Editing a nanobody against ribosome-binding factor A

The target was ribosome-binding factor A from an Elusimicrobiota bacterium: MLSNCREIMKTSPYTRAQRIKSLLHREIAKLLYSMKDPRATNVTITEVKLSADLRDATVYYTVYDKNSLEQVKQMFESSKGYIRSKIAEKLALKHAIQLHFVFDKFLERSTNVLFILDKIKNEKDKR

The starting nanobody, numbered sequentially along its chain, was: QVQLQESGGGLVQAGGSLRLSCAASGHTSSIYYMGWFRQAPGKEREFVGAIAWKKGYASYADSVKDRFTISRDNAKNTVYLEMNNLKPEDTAVYYCAATDEVGVPIFLPESYKYWGQGTQVTVSS

In silico complex, binder last:
């Protein structure tokens, strides 16, 4: 009879994934704020999705001024290696998670203000 | 805890200028963003602009971005709203606000935890 410890440990990857999502969201937001690039200062991270193997994360974002969106995309392209490296230092994992920054098109229209607030609340409450 | 106090409001003629101040006290090292909002009678509170507290980068509502400037005096823990070419539709109570959260939508009042009591700006035609 296999010990119950092995079966209980199989549920740890799900709990670890939720903690990594929350940590990624918080630490990426802090890093963007601290960067000396003004294109990074007013970016809102709305959601983080992890791959099942925990090697890829999709980081959804929005901006207030849609006219700055192309500059923000360029900032992410030029900085994704730096951001990944700094985040890897924080996570205490032995490999860096690949980061994919994606504009959150669902929040594109201004009539979705209440949805934005709900999405941000739900991310904080997952902690 | 952070306390905010606005000052500098008043009556000004259209085309004129006015500078508002927001003095922050208490645990000001916890602030990430300072925002300016305004509320005209019978209307909802409207985003005017915000500044990253440590970095000094500002963002503005489209309606004011060519006329208003937000700045910070690091030594005084004070944020300013310089308003130029004022119009009667700028008449409102102006509020300063602060948030100790990062990654929040800075244009939404719900993102801000601390609020001043407001200062009246009246622009006569």
């Amino acid at each position: 009879m296999l010990s119950n410890c092995r079966e209980i440990m199989k549920t740890s990857p799900y709990t670890r994934a939720q903690r990594i999502k929350s940590l990624l969201h918080r630490e990426i937001a802090k890093l963007l704020y601290s960067m000396k690039d003004p294109r990074a200062t007013n970016v809102t991270i709305t959601e983080v999705k992890l791959s099942a193997d925990l090697r890829d994360a999709t980081v959804y974002y929005t901006v207030y001024d849609k006219n700055s969106l192309e500059q923000v995309k360029q900032m992410f392209e030029s900085s994704k290696g730096y951001i990944r490296s700094k985040i890897a230092e924080k996570l205490a994992l032995k490999h860096a998670i690949q980061l994919h920054f994606v504009f959150d098109k669902f929040l594109e229209r201004s009539t979705n203000v209440l949805f934005i607030l709900d999405k941000i609340k739900n991310e904080k409450d997952k902690r | 805890q952070v306390q905010l106090q606005e000052s500098g409001g008043g009556l000004v003629q259209a085309g004129g200028s006015l500078r508002l101040s927001c003095a922050a006290s208490g645990h000001t090292s916890s602030i990430y963003y300072m925002g300016w909002f305004r509320q005209a009678p019978g209307k909802e509170r409207e985003f005017v602009g915000a500044i990253a507290w440590k970095k000094g980068y500002a963002s503005y509502a489209d309606s004011v971005k060519d006329r208003f400037t937000i700045s910070r005096d690091n030594a005084k823990n004070t944020v300013y709203l310089e308003m130029n070419n004022l119009k009667p539709e700028d008449t409102a109570v102006y509020y300063c606000a602060a948030t100790d959260e990062v990654g929040v939508p800075i244009f939404l009042p719900e993102s801000y935890k601390y609020w001043g009591q407001g200062t009246q700006v009246t622009v006569s035609s």

Every structure and every effect on binding described here was predicted by computation, and none was measured.

The first mutant, Y33P, was predicted to bind much more weakly than the starting design, which served as the reference. In CDR1, binder Tyr33 had rested against the target's own Tyr33 and hydrogen-bonded to the backbone of target Thr41. The mutant could not be placed reliably on the target. Proline has neither an aromatic ring nor a hydroxyl, and it restricts the backbone, so it may have both removed contacts and distorted the loop.

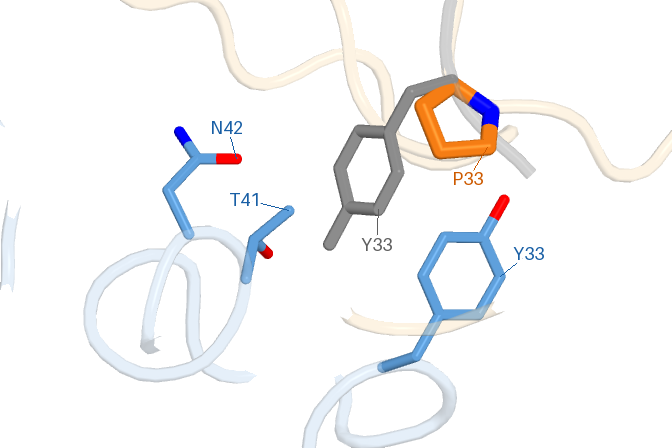
Y33P is laid onto the reference pose near target Tyr33, Thr41 and Asn42, with the old side chain gray, the new one orange and target residues blue. Throughout, dashed lines are the polar contacts of just the one model drawn; the discussion ignores those that don't recur across predictions.

With Y33R at the same position, predicted affinity was lower than that of the reference. No dependable pose emerged to show what arginine did there. It is long and can donate hydrogen bonds, but a flexible, charged side chain was probably a poor substitute for a ring lying against target Tyr33.

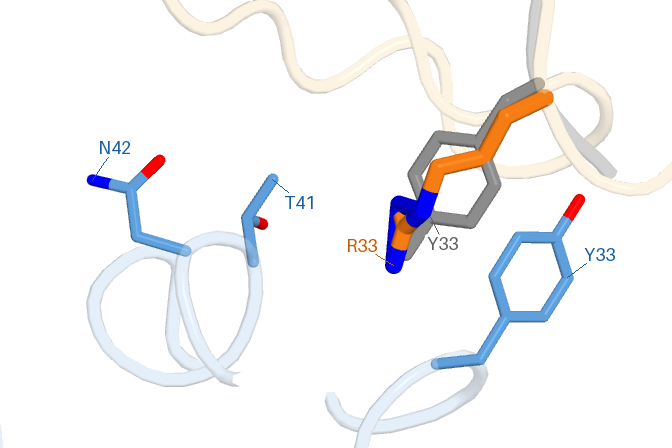
Y33R is shown with target Tyr33, Thr41 and Asn42.

The CDR3 double mutant I106R and L108R was a poorer predicted binder. Binder Ile106 had packed against target Asn42, and binder Leu108 against target Val113 in a helix. The mutant's position on the target was uncertain. Burying charges where hydrophobic side chains had sat is usually costly, although either edit could have caused the loss.

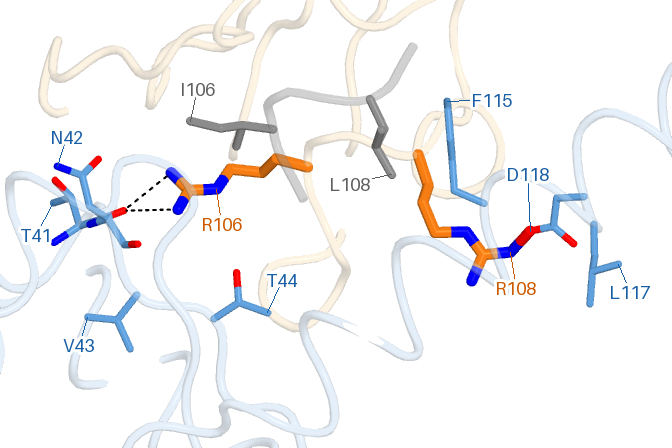
I106R and L108R are shown with target residues including Asn42, Thr44, Phe115 and Leu117.

Computed binding went down with P105N, also in CDR3. Binder Pro105 had lain against Thr44 on a target strand, and the mutant gave no trustworthy complex. Proline supplies a small nonpolar surface and stiffens a loop, and the more flexible, polar asparagine may have given up both advantages.

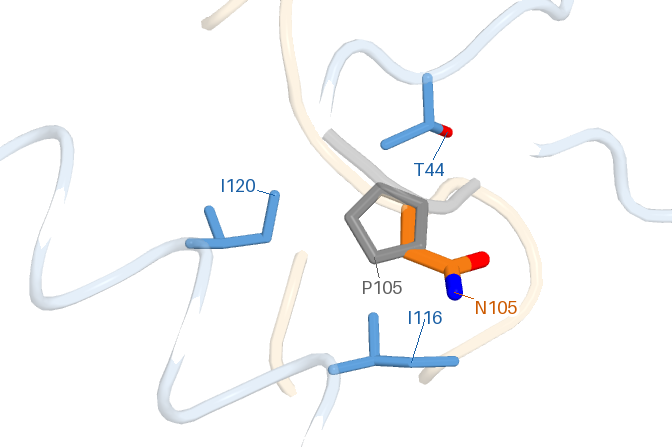
P105N is laid onto the reference pose beside target Thr44, Ile116 and Ile120.

The CDR2 edit K54V left predicted affinity about the same and was not carried forward. Binder Lys54 had hydrogen-bonded to target Tyr33 through its backbone, and Val54 did likewise. A bond made by the main chain can survive a change of side chain, which probably explained the tolerance.

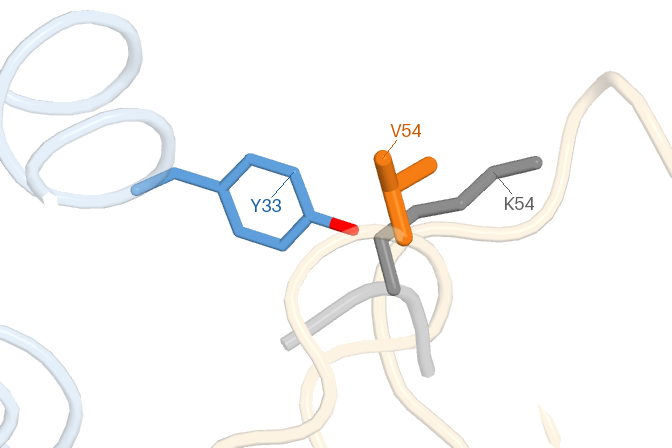
K54V is shown with target Tyr33.

The V102Y mutant was predicted to bind more weakly. In CDR3, binder Val102 had fitted against Ala29, Lys30 and Tyr33 along one face of a target helix. No convincing arrangement was found with tyrosine, whose much larger side chain may not have fitted so close to the helix.

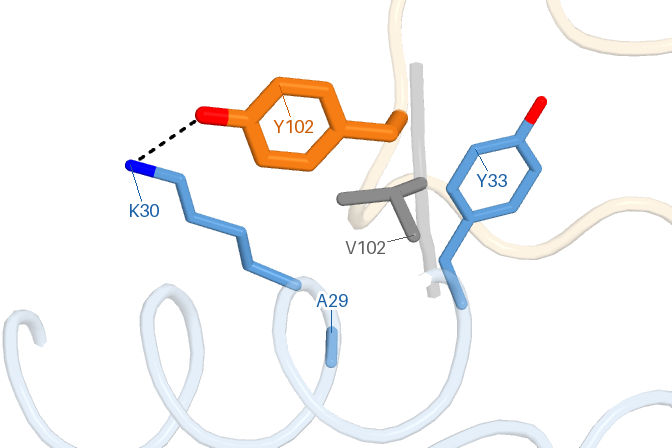
V102Y is shown with target Ala29, Lys30 and Tyr33.

For S59D in CDR2, predicted affinity was far lower. The hydroxyl of binder Ser59 had hydrogen-bonded to target Asn42, whereas the contacts of aspartate could not be established. A negative charge is expensive to remove from water, and target Asp65 nearby may have made it still less welcome.

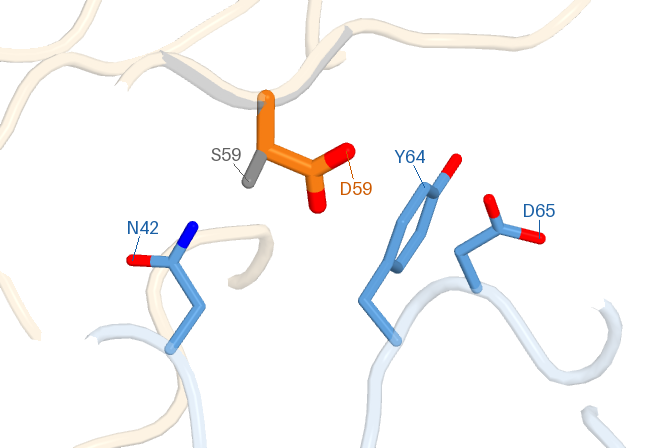
S59D is laid onto the reference pose near target Asn42, Tyr64 and Asp65.

Y32Q in CDR1 made a much poorer predicted binder. Binder Tyr32 had packed against target Tyr33 and also hydrogen-bonded to it through its own backbone. The mutant had no reliable pose. Glutamine could in principle offer the same backbone bond, so the result suggested that the ring mattered, either for packing or for holding the loop in shape.

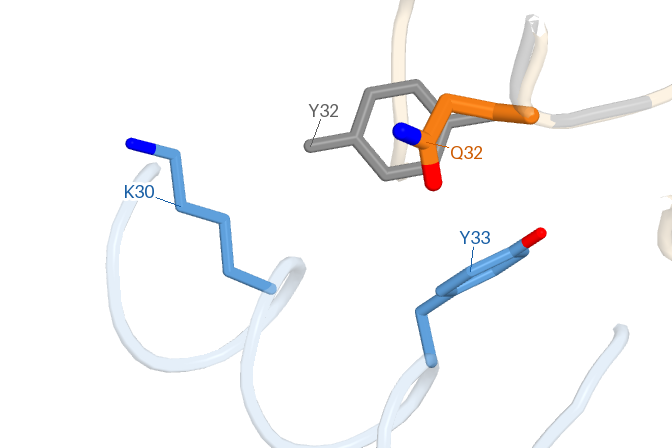
Y32Q is laid onto the reference pose beside target Lys30 and Tyr33.

With A52V, computed binding went down sharply. The methyl group of binder Ala52 in CDR2 had touched target Tyr33, and the valine mutant could not be positioned with confidence. Valine is also nonpolar but is larger and branched, so a lack of room was the likely cause. The starting design remained the reference.

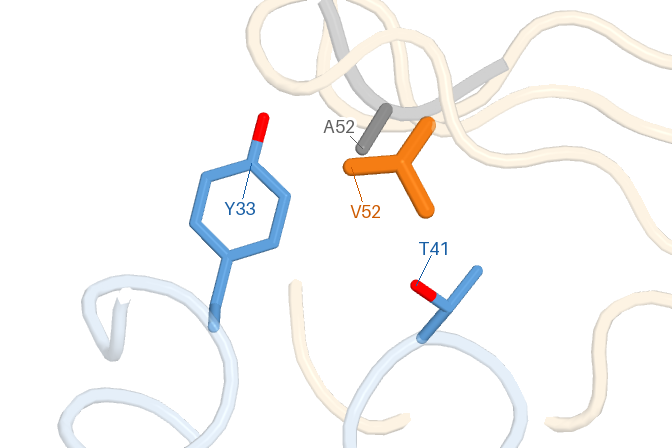
A52V is shown with target Tyr33 and Thr41.

The CDR3 mutant E110R was predicted to bind more tightly and became the reference. Binder Glu110 had only grazed target Leu117, whereas Arg110 packed against target Asp118 and formed a salt bridge with it. Reversing the charge plausibly turned an unfavorable neighbor of this acidic helix residue into a partner. The pose also shifted, and binder Tyr57 lost its hydrogen bond to the backbone of target Lys36, so the effect reached beyond the edited site.

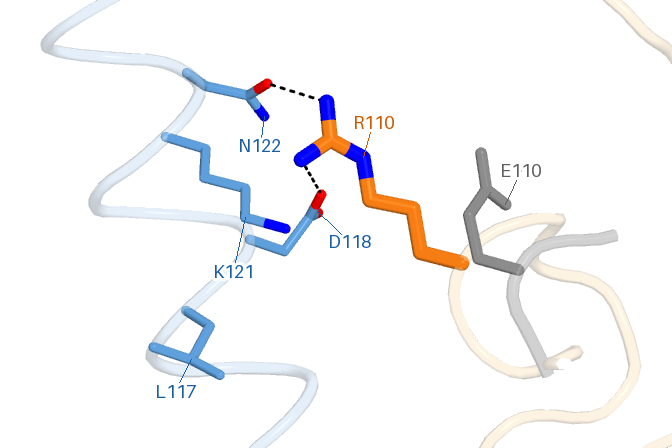
E110R is shown with target Leu117, Asp118, Lys121 and Asn122.

Adding S59A and P105L to this reference lowered predicted affinity. Binder Ala59 lay against target Tyr64 in place of serine's hydrogen bond to target Asn42. Binder Pro105 had touched target Thr44 and Phe115 in the shifted pose, and Leu105 kept only the contact with Thr44. The missing hydroxyl, the reduced packing or a looser CDR3 could each have contributed, and the pair was not kept.

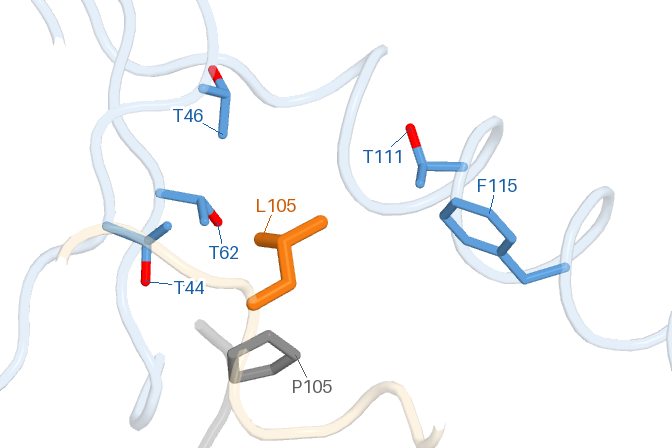
P105L is shown with target residues including Thr44, Thr46 and Phe115.

G103F in CDR3 gave a far poorer predicted binder. Binder Gly103 had formed a main-chain hydrogen bond with the backbone of Ile45 on a target strand. With phenylalanine, the binding geometry was unresolved. Glycine lets backbones approach closely and adopts conformations that other residues resist, and a bulky side chain probably interfered with one or both properties.

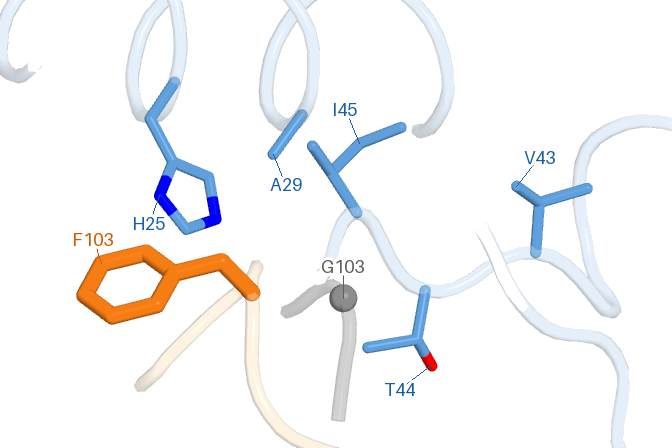
G103F is shown with target His25, Ala29, Val43, Thr44 and Ile45.

When Y32N and S59G were combined, computed binding fell steeply. No credible complex remained in which to look for the contacts of binder Tyr32 with target Tyr33, or of binder Ser59 with target Asn42. Losing the ring at position 32 had already been costly in Y32Q, but the hydroxyl at position 59 was removed too, and their shares could not be separated.

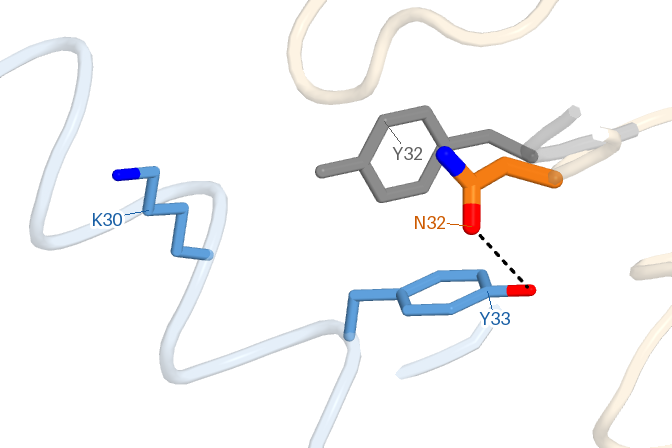
Y32N is shown with target Lys30 and Tyr33.

The Y33Q mutant was predicted to bind more weakly than the reference. Binder Tyr33 had packed against target Tyr33, while Gln33 only brushed that residue and target Thr41. Together with the proline and arginine mutants, this suggested that the position needed a broad aromatic surface, and that the ability to form hydrogen bonds was not enough.

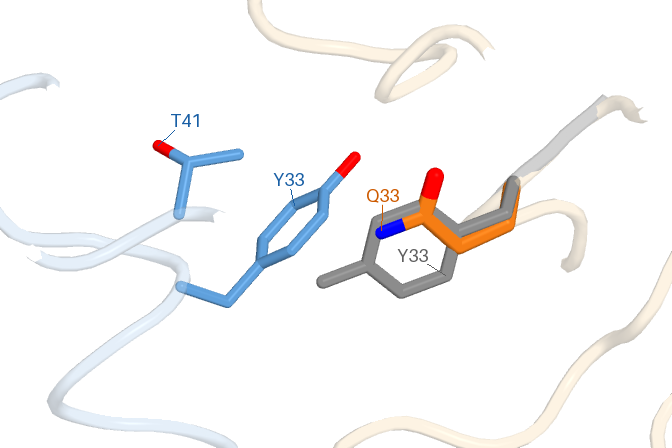
Y33Q is shown with target Tyr33 and Thr41, with the earlier binder laid onto the mutant's pose.

Predicted affinity was much lower for G103Y together with P105G. In the reference, binder Gly103 had bonded to the backbone of target Ile45, and binder Pro105 had rested on target Thr44 and Phe115. The mutant's placement was too uncertain to interpret. An aromatic residue at 103 may have crowded the strand, as suspected for G103F, while glycine at 105 may have cost packing and rigidity.

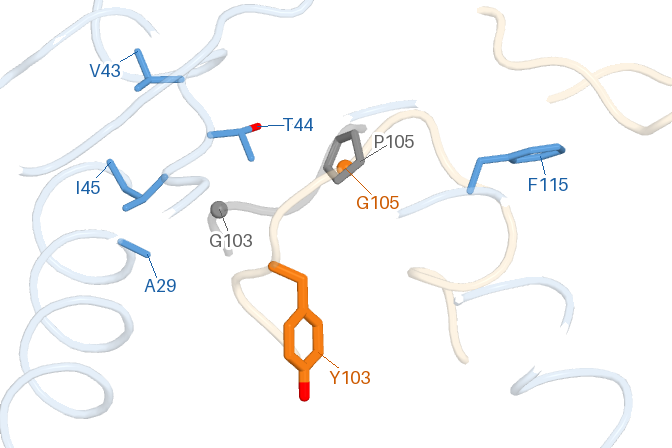
G103Y and P105G are shown with target Ala29, Val43, Thr44, Ile45 and Phe115.

K55W in CDR2 made a better predicted binder, and it joined E110R in the reference. Binder Lys55 had packed against target Tyr33 and hydrogen-bonded to the backbones of target Tyr33 and Met35. Trp55 gave up the bond to Met35, kept both kinds of contact with Tyr33, and spread onto target Ser34 and Lys36. Its indole offers a wide surface along with a hydrogen bond donor, which probably suited this junction of helix and loop. Nearby, binder Tyr57 regained its bond to the backbone of target Lys36 and packed against that residue, and binder Tyr33 came to rest on target Thr41.

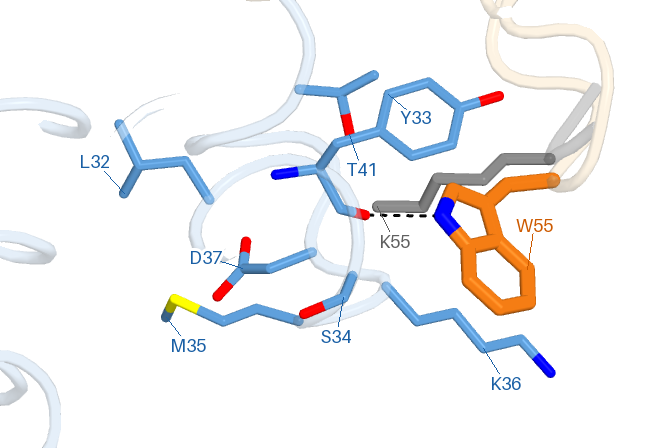
K55W is shown with target residues including Tyr33, Ser34, Met35 and Lys36.

With E101L and V102P in CDR3, computed binding went up, and both edits were kept. Binder Glu101 had made only glancing contact with target Lys124, and Leu101 found no lasting partner. Binder Pro102 retained valine's packing against target Ala29 and Lys30 but not against target Tyr33, while binder Tyr33 moved its packing from target Thr41 to Asn42. These contacts did not explain the gain. Proline may have steadied the loop while staying compact enough for the helix, but neither edit was tested alone.

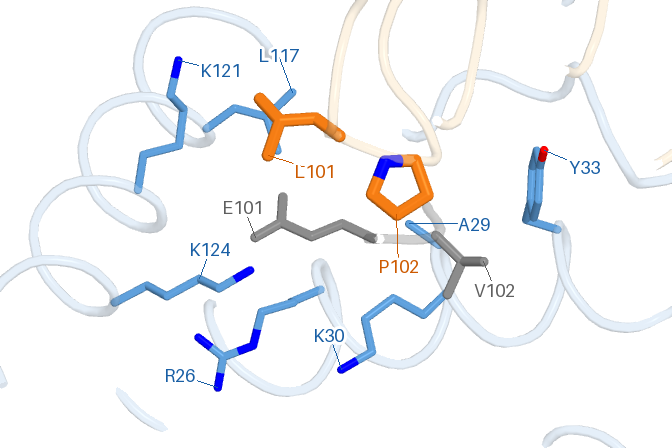
E101L and V102P are shown with target residues including Ala29, Lys30, Tyr33 and Lys124.

The best design overall carried K55W, E101L, V102P and E110R. It was predicted to bind far more tightly than the starting nanobody, although its interface was modelled with only moderate confidence.

Its sequence was: QVQLQESGGGLVQAGGSLRLSCAASGHTSSIYYMGWFRQAPGKEREFVGAIAWKWGYASYADSVKDRFTISRDNAKNTVYLEMNNLKPEDTAVYYCAATDLPGVPIFLPRSYKYWGQGTQVTVSS

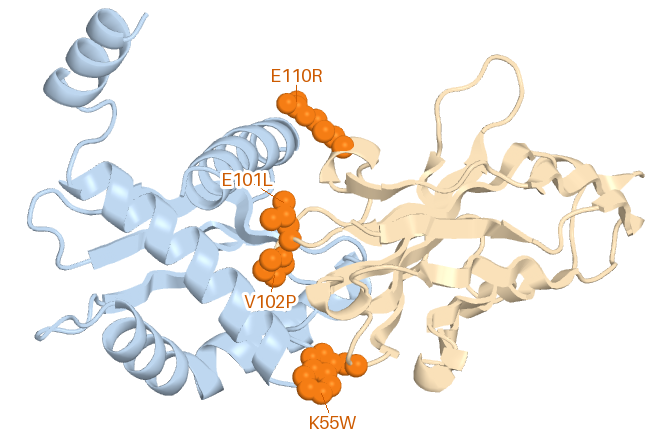
The whole final complex is shown with the target pale blue, the binder pale orange and the side chains that differ from the start as orange spheres.

The predictions favored a binder that surrounded target Tyr33, with aromatic rings at binder positions 32 and 33, a small alanine at 52, backbone hydrogen bonds from 53 and 54, and a broad tryptophan at 55. Beside this cluster, binder Tyr57 covered the target loop from Lys36 to Thr41, and a small, neutral hydroxyl at binder position 59 suited target Asn42. Binder Phe47 and Phe107 lay against target Tyr64, although neither they nor Tyr57 were edited.

In CDR3, the predictions favored a compact residue at 102 against the target helix, glycine at 103 and proline at 105 along the target strand, and a positive side chain at 110 facing target Asp118. They argued against removing the CDR1 rings, adding bulk at 52, placing aromatic residues at 102 or 103, putting a negative charge at 59, or replacing the hydrophobic pair at 106 and 108 with arginines.